Computed changes to an antibody Fv against a Synechococcus DUF2555 protein

The starting design is an antibody Fv modelled against a DUF2555 domain-containing protein from an unclassified Synechococcus. All structures and binding effects described here are computed, not measured.

Target: MGPASITPEQLEAFDEVGIAELARRLEEDDYPTPFAGLGDWHLLRALAIHRPELVKPYVHLVDQEPFDEE

Starting design: VH: EVQLVESGGDLVKPGGSLKLSCAASGFTFSKYVMSWVRQTPDKRLEWVATIDTDPSDTYYPDTVKGRFTISRDNAKNTLYLQMSSLKSEDTAMYYCTRLEPKFKRGPFDMDYWGQGTSVTVSS VL: NIMMTQSPSSLAVSAGEKVTMNCKSSQSDENAVKVPPIIAWYQQKPGQSPKLLIYWNSYRHSGVPDRFTGSGSGTDFTLTISSVQTEDLAVYYCHQTDSFPTETFGGGTKLEIK

Numbering runs sequentially along each chain. Binder residues are marked VH or VL, and all others belong to the target. VH V33, T50, D52, Y59, L99 and F108 gather around the target's P34 and F35, joined by VL F100. CDR-H3 and CDR-L2 reach W41 and Q64, while CDR-L1 runs from I6 to the helix bearing R45 and H50. Each mutant is compared with its parent, the best design up to that point.

1. VL V33T/K34R/F100I. In CDR-L1, VL V33 pairs backbones with I6 and nestles among T7, P8, L11 and H50, while the VL K34 backbone bonds to H50. VL F100 in CDR-L3 lies against F35 and L38. The prediction is essentially unchanged. Threonine, shaped much like valine, keeps the pairing and adds hydrogen bonds to the I6 and T7 backbone, and the other replacements preserve their predecessors' contacts.

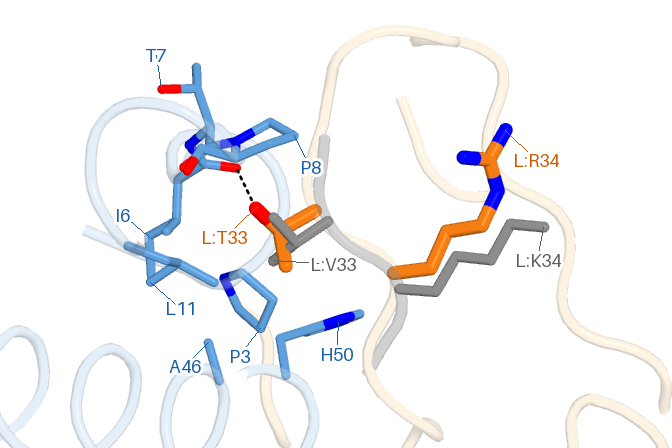
VL V33T/K34R near target I6, L11 and H50, with old side chains gray, new ones orange and target residues blue. Only one of the repeated predictions is pictured each time, with dashes for its possible hydrogen bonds; the description keeps to bonds found in a majority of the models.

2. VH K104N with VL S99I. VH K104 in CDR-H3 has no stable partner, and VL S99 only grazes G2 and P3. The mutant ties with the parent in silico. The asparagine brushes W41 and F67 and the isoleucine finds nothing, so little is given up or gained.

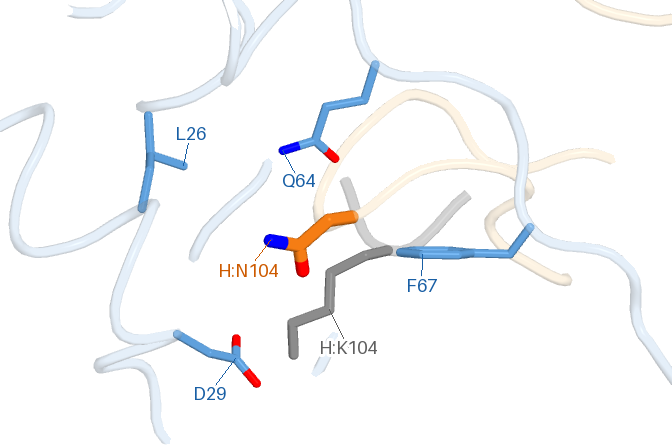
VH K104N with target L26, D29, Q64 and F67.

3. VH R105Y with VL F100Y. VH R105 bonds to the backbone of L26 and E27 and rests on W41 and L61; VL F100 covers F35 and L38. This mutant is predicted to bind better and becomes the parent. VH Y105 keeps W41 and L61 and adds packing and a backbone hydrogen bond at Q64, while VL Y100 retains the phenylalanine's contacts. An aromatic ring may suit the largely nonpolar W41/L61 surface better than a flexible charge, though neither change is tested alone.

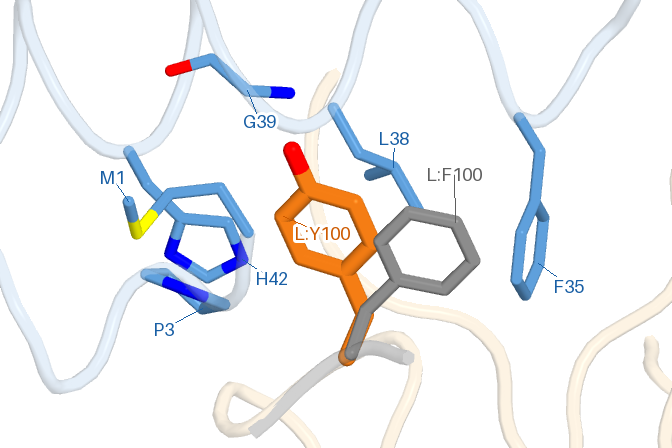
VL F100Y beside target F35, L38, G39 and H42.

4. VL T97S/S99G. In CDR-L3, VL T97 has no lasting contact and VL S99 skims P3. The modelled interface holds level. VL S97 just reaches H42 and the glycine touches nothing. The nearby salt bridge from VL D98 to R45 disappears without a net penalty.

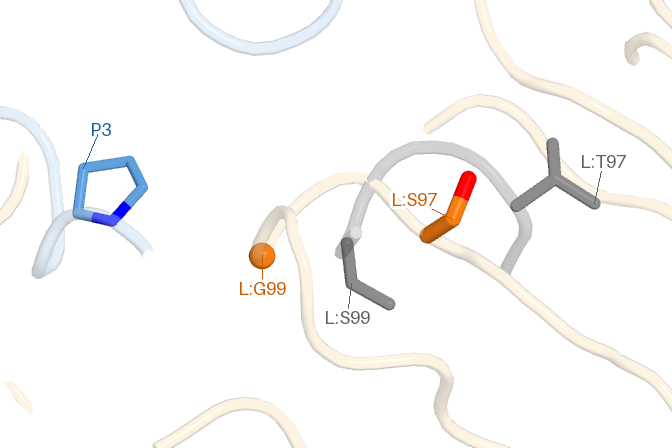
VL T97S/S99G near target P3.

5. VH P101R/M110F with VL E103R. Of these CDR3 residues, only VH P101 meets the target, lightly, at F67. The mutant comes out even in the prediction. VH R101 bonds to the P34 backbone, VL R103 grazes F35, and VH F110 makes no steady contact. Extra positive charge brings no evident benefit here, although the target is acidic.

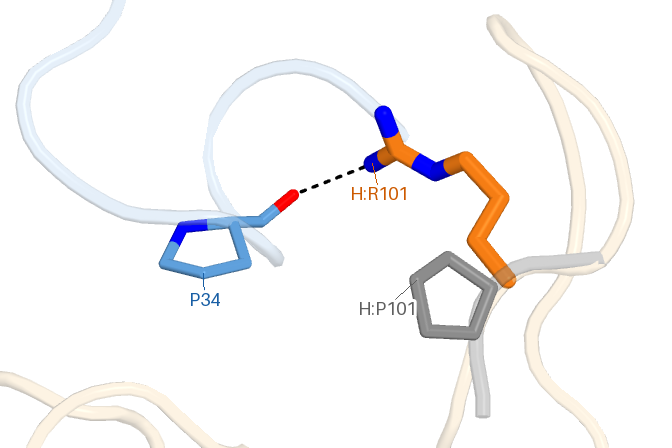
VH P101R next to target P34.

6. VH P101R/K102L with VL Y59N. VH P101 brushes F67 and VH K102 pairs backbones with it; VL Y59 in CDR-L2 bonds to E65 and lies on P66. The mutant outperforms the parent in silico, and all three changes are carried forward. VH R101 and L102 touch the target only lightly, but VL N59 and the VL W56 backbone now bond to Q64. VH Y105 leaves W41 and Q64 and bonds to E27. The gain may come from this rearrangement around the target's C-terminal loop, and no single change can be credited.

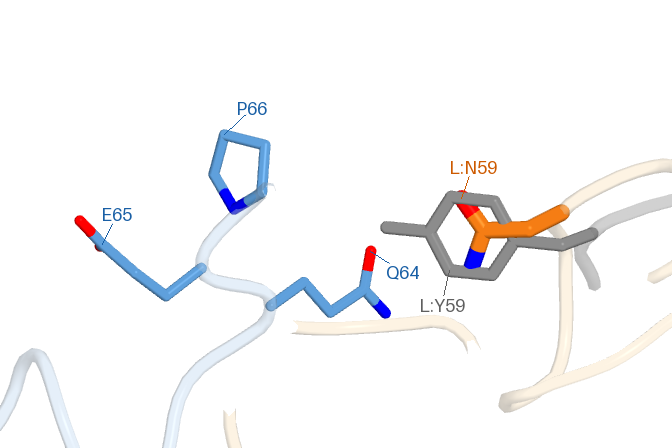
VL Y59N with target Q64, E65 and P66.

7. VH F103Q with VL S99F. VH F103 lies along Q64 and E65, and VL S99 has no regular partner. Predicted binding stays about the same. The glutamine keeps that packing and bonds to the D63 and E65 backbone, while VL F99 reaches A4. This polar loop seems to accept an amide as readily as a ring.

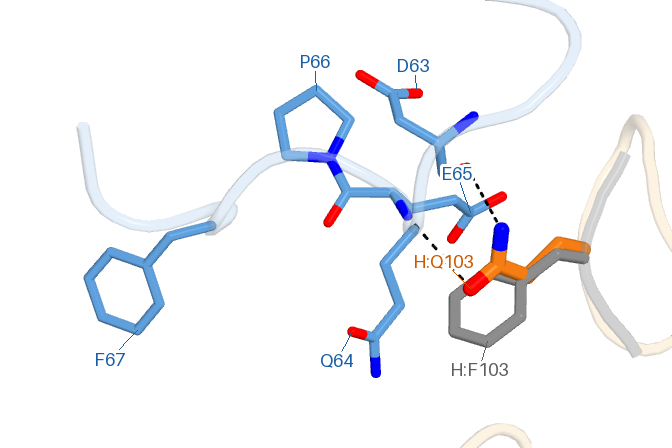
VH F103Q along target D63 to F67.

8. VH L99W/G106F with VL V33W. VH L99 supports F35, VH G106 skims L38 and W41, and VL V33 sits between I6 and H50. The modelled interface deteriorates sharply. The Fv shifts, VH W99 loses F35, and VL W33 gives up the I6 pairing, although VH F106 does rest on W41. Three added aromatics probably crowd a close fit.

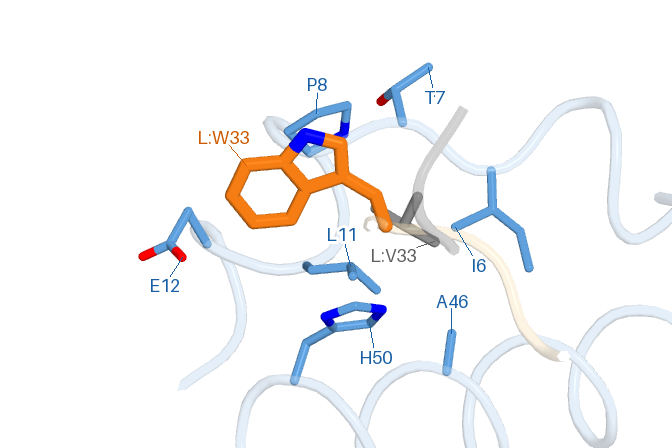
VL V33W among target I6, P8, L11 and H50.

9. VL V33M/I38Y. VL V33 holds the I6 site, and VL I38, also in CDR-L1, leans on W41 and R45. The mutant comes out behind in the prediction. Methionine keeps all of valine's contacts, whereas the tyrosine loses W41 and only grazes R45. A poorly fitting ring is one explanation, but the longer methionine could also contribute.

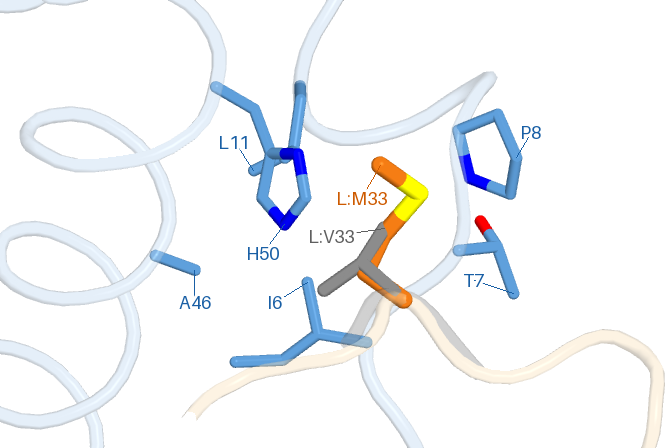
VL V33M among target I6, P8, L11 and H50.

10. VH D52G/L102N. VH D52 in CDR-H2 packs against T33 and F35, bonding to T33 and to the F35 backbone; VH L102 brushes F67. The mutant is predicted to bind much worse. Glycine loses all of the aspartate's contacts and VH L99 slips off F35, while VH N102 pairs backbones with F67. Removing the polar anchor beside F35 is the likelier cause.

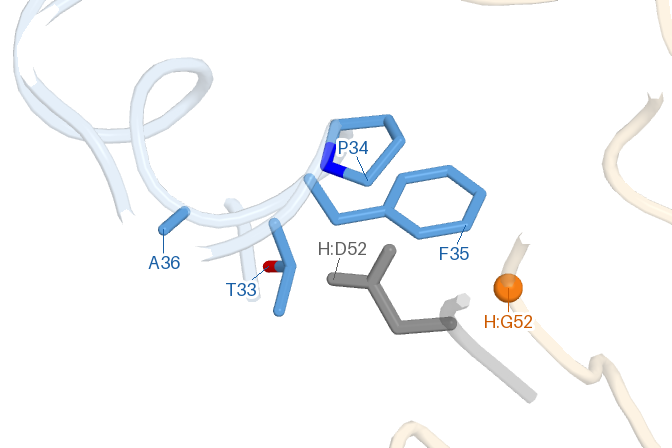
VH D52G beside target T33 to A36.

11. VH D54Y with VL I38V. VH D54 in CDR-H2 lightly touches T33, and VL I38 meets W41 and R45. The mutant matches the parent in silico. The tyrosine stays peripheral, near P32 and T33, and the valine keeps only R45. The loss of W41 in mutant 9 is therefore unlikely to explain that result alone.

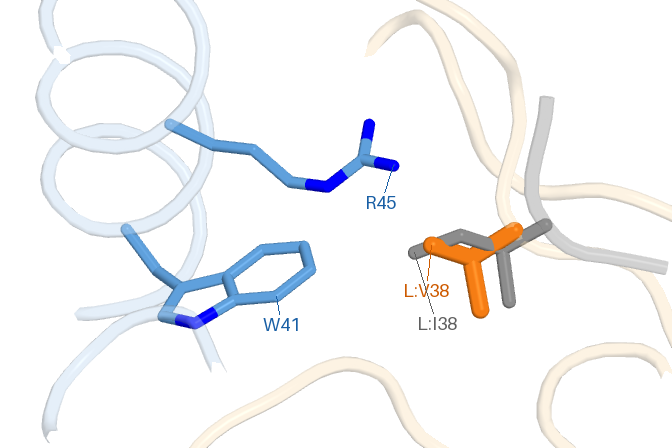
VL I38V with target W41 and R45.

12. VH L102V with VL N31S/V33F. VH L102 grazes F67, VL N31 skims I6 to P8, and VL V33 pairs with I6. The mutant underperforms in silico. VH V102 loses contact and VL S31 lies against A4. VL F33 keeps L11 and H50 but, like tryptophan, forfeits the I6 pairing, suggesting that rings are too bulky here.

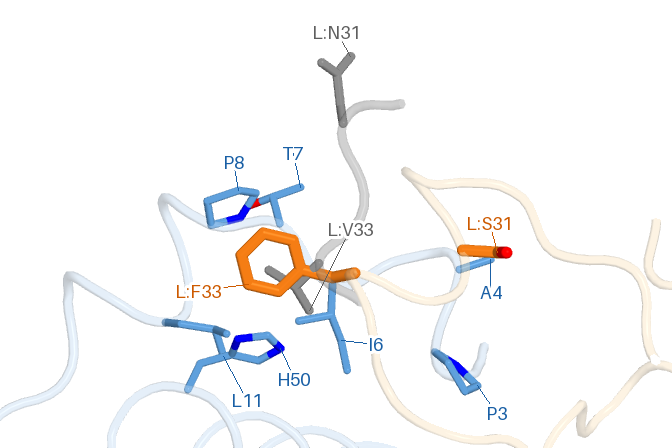
VL N31S/V33F near target A4, I6, L11 and H50.

13. VH R101K with VL P36V/W56Y. VH R101 brushes P34 and F67. VL P36 rests on I49 and bonds through its backbone to R45, while VL W56 spans W41, D63 and Q64. The modelled interface deteriorates. The lysine only skims F67, the valine loses I49, and the tyrosine keeps W41 alone. The larger indole may be needed to bridge that helix and the C-terminal loop.

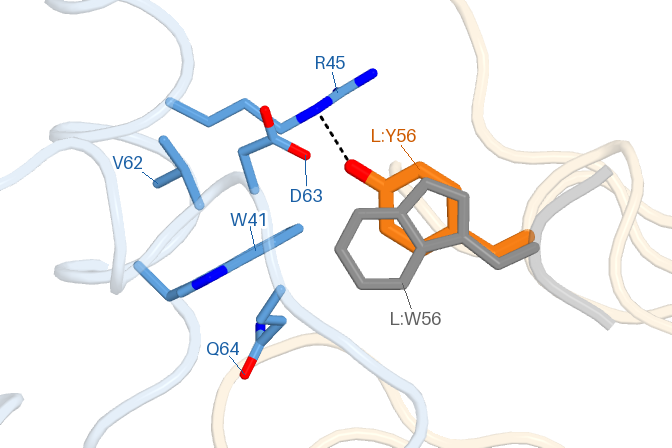
VL W56Y with target W41, D63 and Q64.

14. VL D98S/Y100D. VL D98 forms a salt bridge with R45, and VL Y100 covers F35 and L38. The prediction hardly moves. Both interactions vanish, with the serine grazing L38 and H42 and the aspartate meeting A4. New contacts from VL D29 to S5 and VL S99 to H42 may compensate.

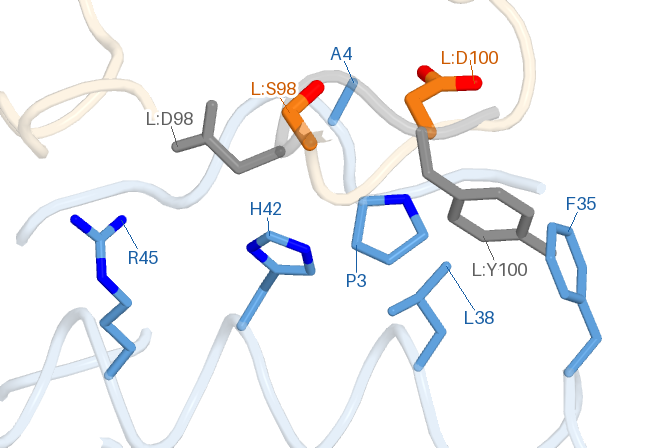
VL D98S/Y100D near target A4, F35, L38 and R45.

15. VL K34E/P36D. Their backbones bond to H50 and R45, respectively, and the proline also touches I49. Predicted binding is about equal to the parent's. Both bonds survive, as suits main-chain interactions, and losing I49 carries no apparent cost.

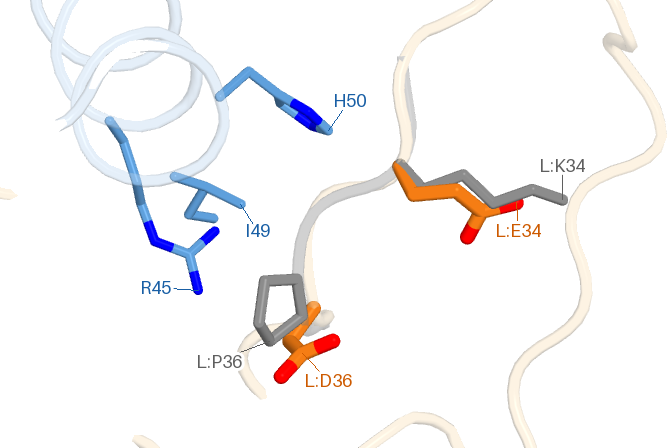
VL K34E/P36D with target R45, I49 and H50.

16. VH K104W with VL P36Y. In this parent, VH K104 pairs backbones with E65, lies along E65 and F67, and forms a salt bridge with D68. VL P36 meets R45 and I49. The mutant comes out far behind in the prediction. Tryptophan keeps only F67; the tyrosine retains the R45 bond, but both it and VL V35 lose I49. The lysine, replaceable in mutant 2 when unengaged, probably matters now, though bulk at VL 36 may share the blame.

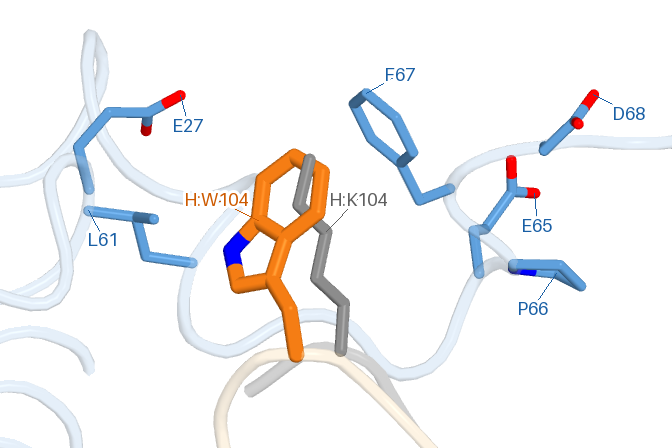
VH K104W with target E65, F67 and D68.

17. VH L102F with VL N59R. VH L102 skims F67, and VL N59 bonds to Q64. The mutant is predicted to bind worse. VH F102 pairs backbones with F67, but the arginine lies on P66 instead of Q64, and VL W56 also loses its Q64 bond. A short amide seems to fit here better than a long side chain.

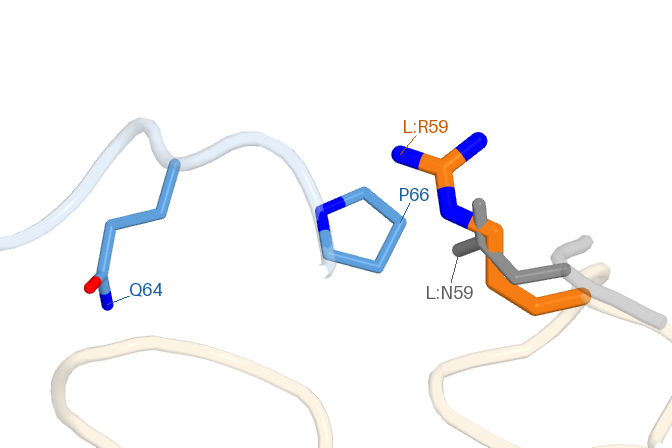
VL N59R with target Q64 and P66.

18. VL K34Q/D98A. The VL K34 backbone bonds to H50, and VL D98 pairs with R45. The modelled interface neither improves nor deteriorates appreciably. Glutamine keeps the backbone bond and alanine makes no steady contact, again suggesting that the salt bridge is dispensable.

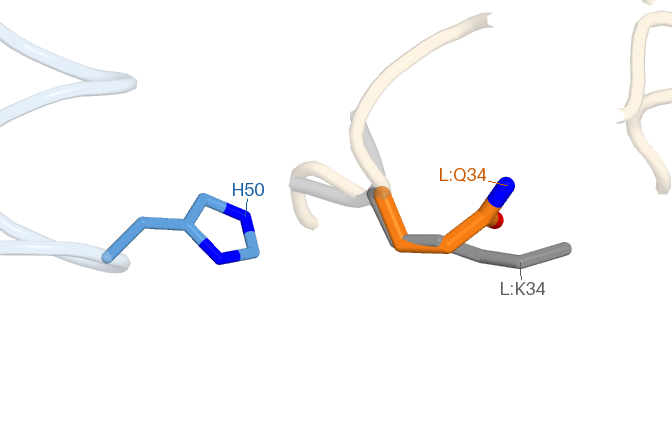
VL K34Q beside target H50.

The best design overall is mutant 6, carrying VH P101R/K102L/R105Y and VL Y59N/F100Y. Its interface is confidently modelled, and it is predicted to bind far better than the start.

Final design: VH: EVQLVESGGDLVKPGGSLKLSCAASGFTFSKYVMSWVRQTPDKRLEWVATIDTDPSDTYYPDTVKGRFTISRDNAKNTLYLQMSSLKSEDTAMYYCTRLERLFKYGPFDMDYWGQGTSVTVSS VL: NIMMTQSPSSLAVSAGEKVTMNCKSSQSDENAVKVPPIIAWYQQKPGQSPKLLIYWNSNRHSGVPDRFTGSGSGTDFTLTISSVQTEDLAVYYCHQTDSYPTETFGGGTKLEIK

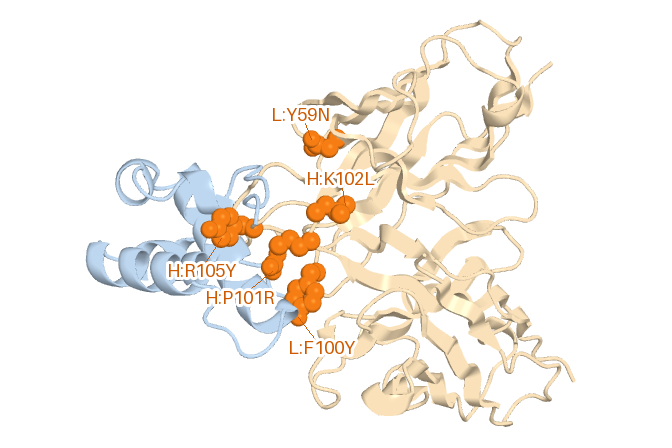
The final complex, with the target pale blue, the binder pale orange and side chains that differ from the start as orange spheres.

The predictions favor a binder that holds three regions of this target, although each position's role is inferred from combined changes. Around P34 and F35, they favor nonpolar packing from VH L99 and F108, with VH D52 supplying hydrogen bonds. Between I6 and H50, they favor a small branched residue at VL 33, valine or threonine, that preserves the backbone pairing. From W41 to the acidic C-terminal loop, they favor tryptophan at VL 56, a short amide at VL 59 for Q64, lysine at VH 104 for D68, and tyrosine at VH 105 for E27 and L61.

VL 34 and VL 98 to 100 tolerate varied side chains, and added charge alone promises little. The changes to avoid are those that remove the VH D52 or K104 side chain, weaken the hold on Q64, or push rings into CDR-L1 at VL 33, 36 or 38 or into CDR-H3 at VH 99 and 106.